Designing a nanobody against a bacterial globin

The target is a bacterial globin: MLTPRDLFLDSLERCAADEGFLPTFYRRFLASSREVRDKFRHTDFEQQNEMLLNSLRLVAAATAGAQRGLSELKERAKTHDRHHLNIRPQLYEFWRVAIVLTASEFDPLWSDTTEDAWNRILGTVIDHMVRHY

The starting nanobody (both chains are numbered sequentially): QVQLQESGGGLVQPGGSLRLSCAASGSISNVRGMGWYRQTPGNQRELVATILRKRTALYADSLKGRFTISRENAENTVYLQMNSLKPEDTAIYYCKYLVRVSGARRIQYWGQGTQVTVSS

All structures and binding effects here come from computation, not measurement.

Round 1. The R100I variant is compared with the starting design, and its predicted binding is far worse. Binder R100, in CDR3, has no steady target contact, yet with isoleucine there the nanobody finds no reliable pose. The contacts do not explain this result.

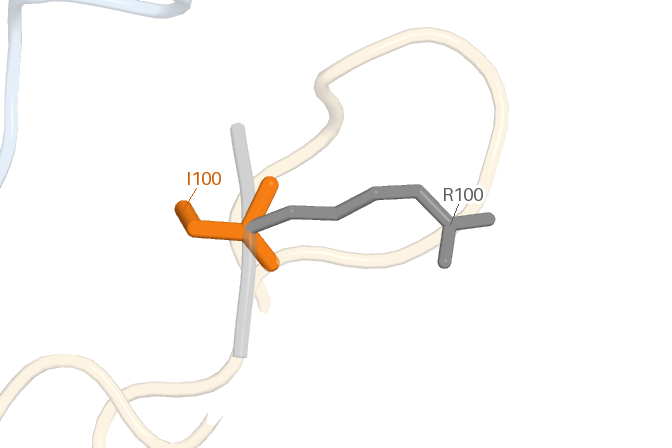
R100I, with no target residue near enough to draw; close-ups show old side chains in gray, new ones in orange and target residues in blue. Throughout, dashed lines are the polar contacts of just the one model drawn; some don't hold up in repeat predictions, and the text doesn't count them.

Round 2. The swaps R53K/V101A bring a large predicted decline. Binder R53, in CDR2, forms a salt bridge with target D112, and binder V101, in CDR3, rests against target P108. Lysine keeps the charge and alanine trims the hydrophobic side chain, but the variant docks too uncertainly to separate their effects.

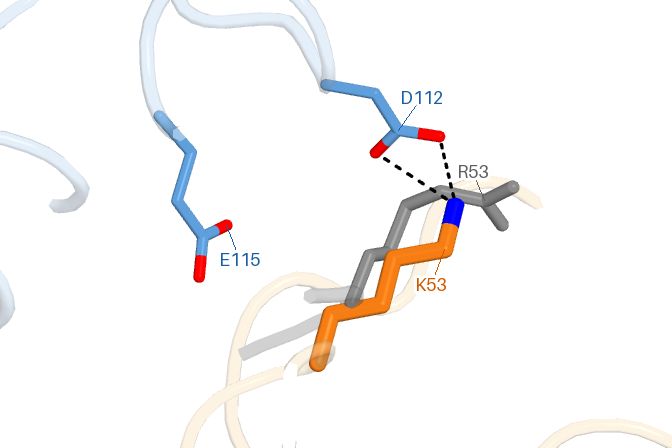
R53K beside target D112 and E115.

Round 3. With K54S, the nanobody is expected to associate far less readily. Binder K54, in CDR2, lies against the acidic target residues D112, E115 and D116, with a salt bridge to D116 and a backbone hydrogen bond to E115. Serine leaves no dependable pose, so this starting arrangement may rely on lysine's charge or reach.

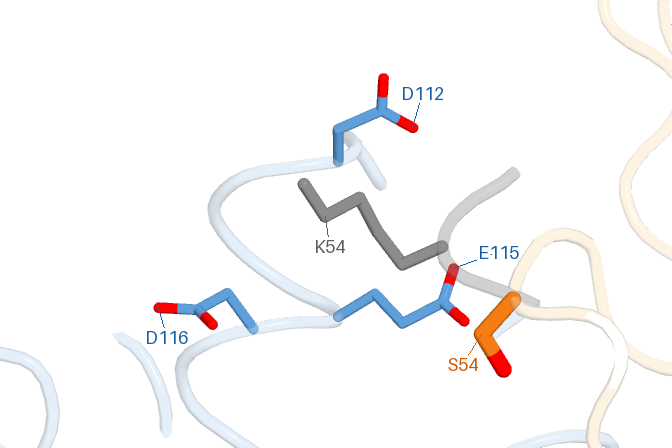
K54S beside target D112, E115 and D116.

Round 4. Predicted affinity falls sharply for L52V/R53T. Binder L52, in CDR2, fits against target V100, L101, S104 and E115. The swaps shorten that side chain and remove the charge that pairs binder R53 with target D112. No convincing complex emerges, and either could be responsible.

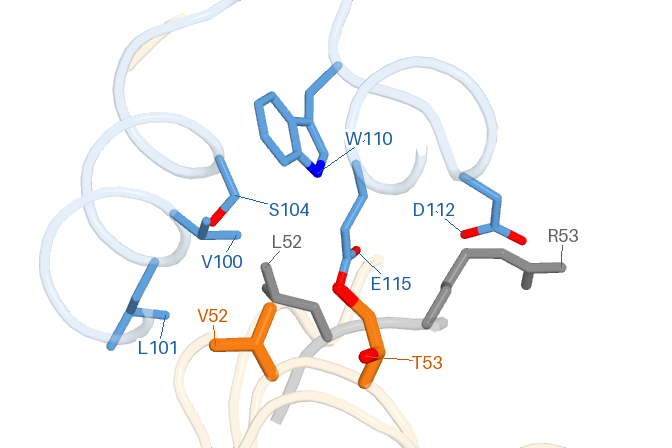
L52V/R53T near target V100, L101, S104, D112 and E115.

Round 5. For L52F/R106L, the prediction is a steep drop in binding. Binder R106, in CDR3, forms a salt bridge with target D18, hydrogen-bonds to the backbone of target E105 and leans on target F106. Leucine can make neither polar link, while phenylalanine adds bulk at binder position 52. The pose becomes uncertain.

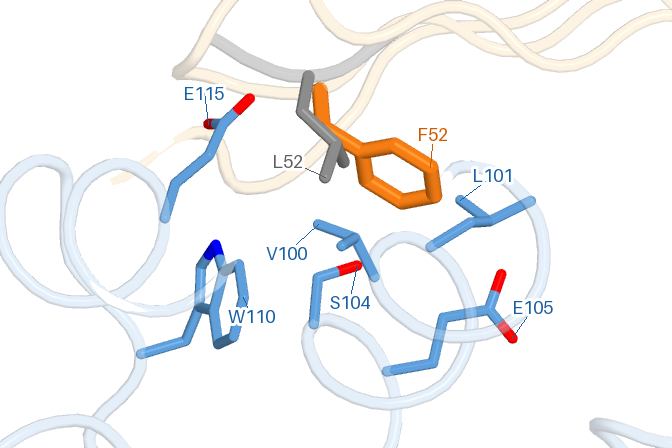
L52F, overlaid on the earlier pose, near target V100, L101, S104 and E115.

Round 6. Binding after R32V/R106F is predicted to be much reduced. Binder R32, in CDR1, hydrogen-bonds to the backbone of target S104, D107 and P108 and touches target W110. Hydrophobic side chains cannot supply either arginine's hydrogen bonds, which may be why no settled pose appears.

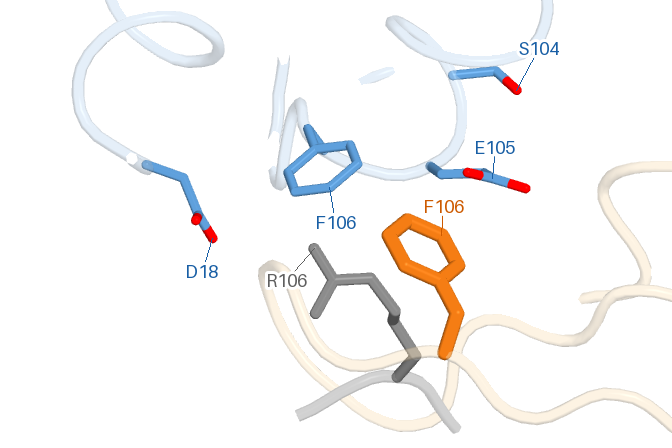
R106F near target D18, S104, E105 and F106.

Round 7. R53K alone is judged far worse in predicted binding, again without a reliable pose. This swap is therefore enough to cause a drop like that of round 2. Lysine could still pair with target D112, so the starting pose may be sensitive to arginine's length or broader charged tip.

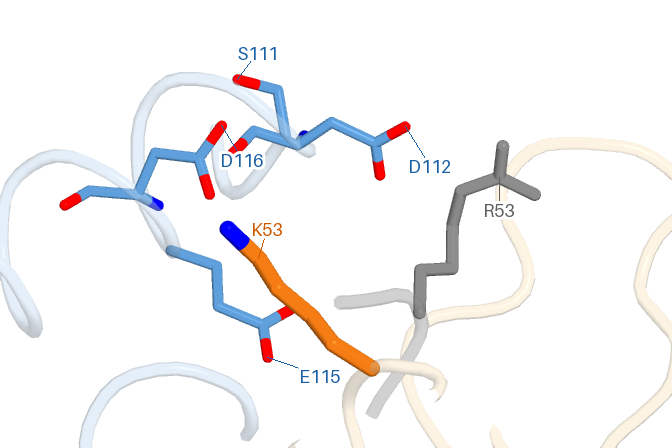
R53K, overlaid on the earlier pose, near target D112, E115 and D116.

Round 8. The swap L52S gives a predicted improvement and becomes the working design. Where leucine pressed against four target residues, serine only grazes target L101 and S104, and the pose shifts. Binder L47 and T50 now meet target R28, and binder R32 trades its contact with target W110 for E105. The small side chain plausibly lets the nanobody seat differently. The salt bridge from binder R53 to target D112 disappears, so it is dispensable in this arrangement.

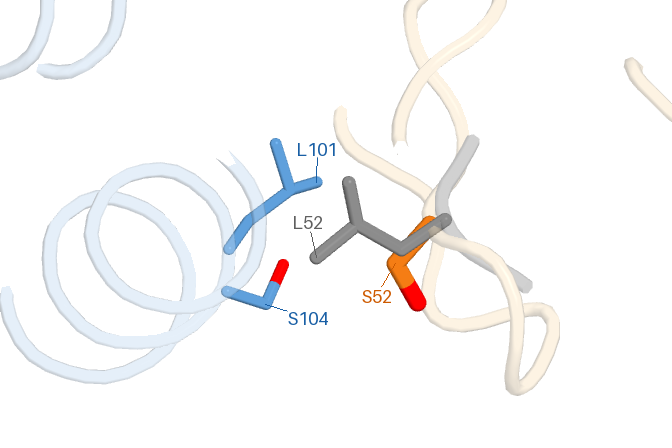
L52S beside target L101 and S104, with the old binder overlaid on the new pose.

Round 9. The G33V variant is expected to bind less readily than the working design. Binder G33, in CDR1, only brushes target E105, whereas valine reaches target L101. Other contacts form, including a salt bridge from binder K54 to target D116, but binder T50 loses target L101, and both it and binder L47 lose target R28. The added bulk seems to displace useful packing.

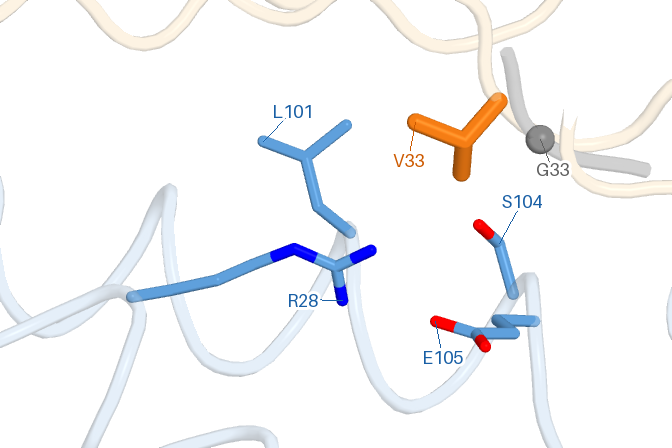
G33V among target R28, L101, S104 and E105.

Round 10. Modelled affinity decreases greatly with R32L/S52R. Leucine gives up the three backbone partners of binder R32, while arginine puts a long, charged side chain where binder S52 skims target L101 and S104. Either could account for the lack of a credible pose.

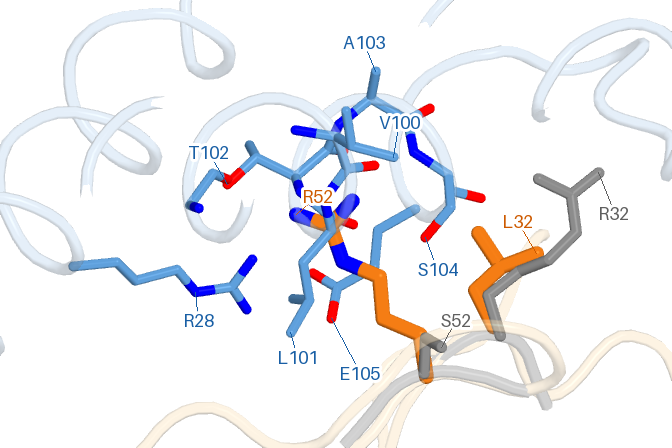
S52R/R32L, overlaid on the earlier pose, near target V100, L101, S104 and E105.

Round 11. For T56L/R100I, the prediction is a large improvement, and both swaps enter the working design. Binder T56, in CDR2, makes only glancing contact with target V97 and L101. Leucine nestles against target V97, V100 and L101, a hydrophobic helical patch that suits it chemically. Binder position 100, where arginine now rests on target P108, only grazes target E105 as isoleucine. Binder A104 gains target P108 and binder L58 gains target S32, while binder L47 and T50 leave target R28. Neither swap can take sole credit, but the contrast with round 1 shows that the effect of R100I depends on its context.

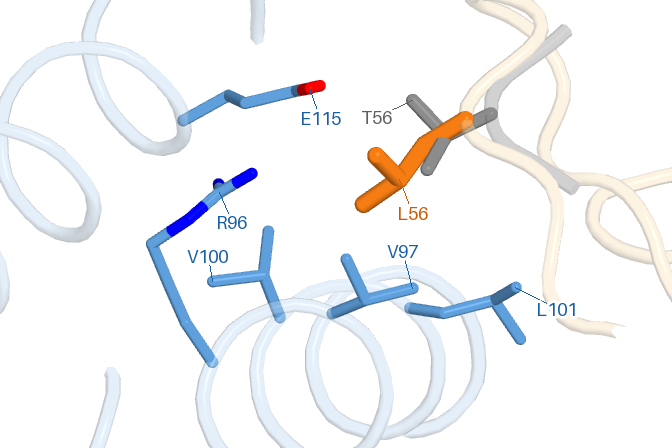
T56L beside target V97, V100 and L101.

Round 12. After S52T/Y59N, computed binding is greatly reduced. Threonine at binder position 52 packs against target L101, which binder L56 then loses. Binder Y59, in CDR2, lightly touches target A31 and S32, and asparagine keeps only the latter. Threonine's extra methyl may crowd L56, although losing the tyrosine could matter too.

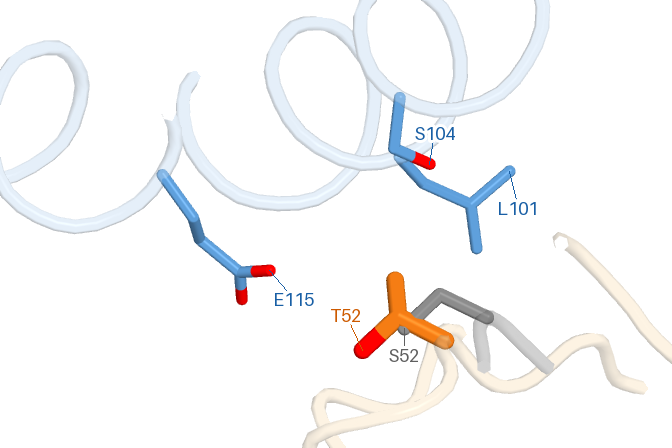
S52T beside target L101, S104 and E115.

Round 13. The R32Q variant is judged worse in predicted binding. Arginine's hydrogen bonds to the backbone of target S104, D107 and P108 give way to faint contacts with target S104, E105 and D107. Binder I100 gains target P108, but that does not compensate. Glutamine, though polar, probably lacks the reach and multiple donors this backbone site calls for.

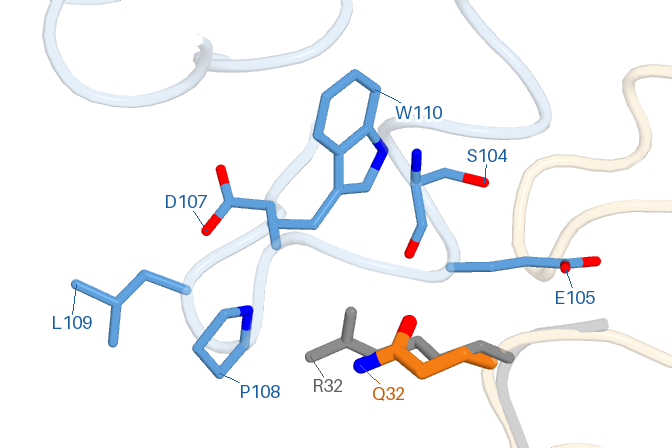
R32Q near target S104, E105, D107 and P108.

Round 14. The swaps K54S/L98V yield a predicted improvement and are carried forward. Binder K54 by now lies against target D112 and E115, with a salt bridge to D112; serine replaces these contacts with a hydrogen bond to E115. At binder position 98, in CDR3, valine touches target E105 just as leucine does. Unlike in round 3, serine is accommodated, perhaps because the pose has moved, but the gain belongs to the pair.

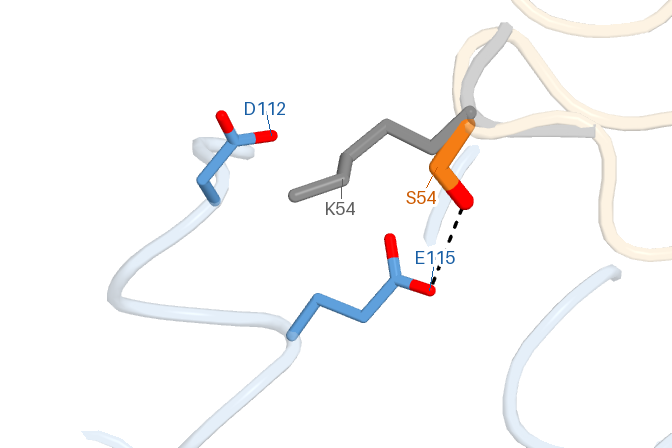
K54S beside target D112 and E115.

Round 15. With L58I, the nanobody is expected to associate about as readily as the working design, which stays as it is. Binder L58, in CDR2, contacts target R28, S32, V97 and A98. Isoleucine exchanges target S32 for L101, which binder S52 also gains and binder L56 loses. The packing appears to be redistributed with little net effect.

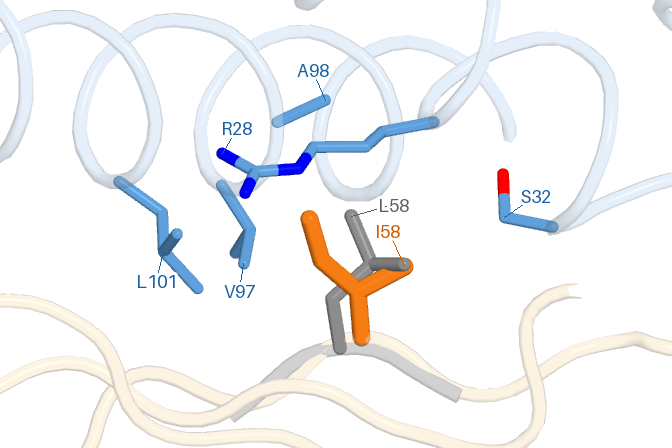
L58I among target R28, S32, V97, A98 and L101.

Round 16. Predicted affinity is roughly maintained with L58M, and leucine stays. Methionine keeps target R28 and A98 but lets go of S32 and V97, suggesting that this site tolerates several hydrophobic shapes of similar size.

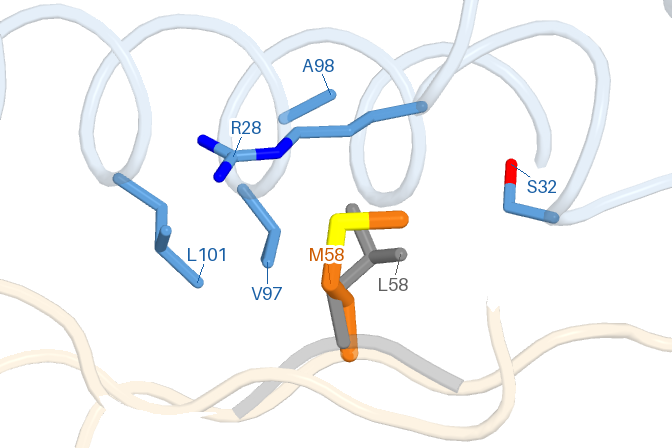
L58M among target R28, S32, V97, A98 and L101.

The best design overall carries L52S/K54S/T56L/L98V/R100I. It has a confidently modelled interface and is predicted to bind far better than the start.

Its sequence is: QVQLQESGGGLVQPGGSLRLSCAASGSISNVRGMGWYRQTPGNQRELVATISRSRLALYADSLKGRFTISRENAENTVYLQMNSLKPEDTAIYYCKYVVIVSGARRIQYWGQGTQVTVSS

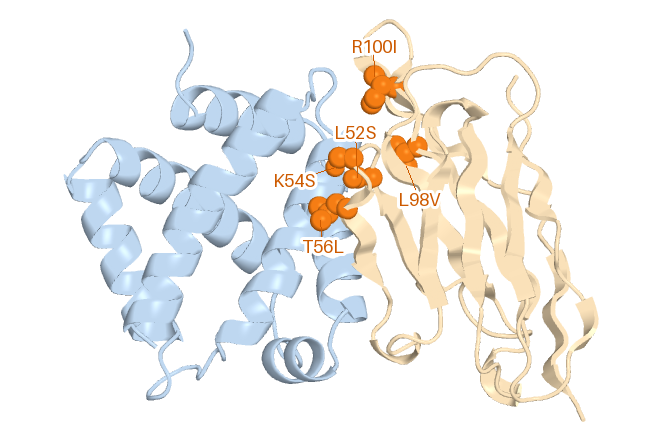
The final complex, with the target in pale blue, the binder in pale orange and the changed side chains as orange spheres.

The predictions favor a binder that covers the target's V97, V100 and L101 patch with leucine at position 56, flanked by binder T50 and a medium-sized hydrophobic residue at 58. They also favor arginine at binder position 32, hydrogen-bonding to the backbone of target S104, D107 and P108.

Around this core, binder S54 hydrogen-bonds to target E115, binder V98 meets target E105, and binder I100 and A104 rest on target P108. Salt bridges join binder R106 to target D18 and framework D61 to target R37, though neither is tested alone. Binder K96 sits near the like-charged target R28, a possible liability that remains untested.

The predictions argue against added bulk at binder position 33, against replacing R32 and, at least in the starting pose, against lysine at 53. At 52 they favor a small serine, with the caution that larger replacements appear only in paired swaps. Extra contact with target L101 is best avoided when it costs a neighbor its packing.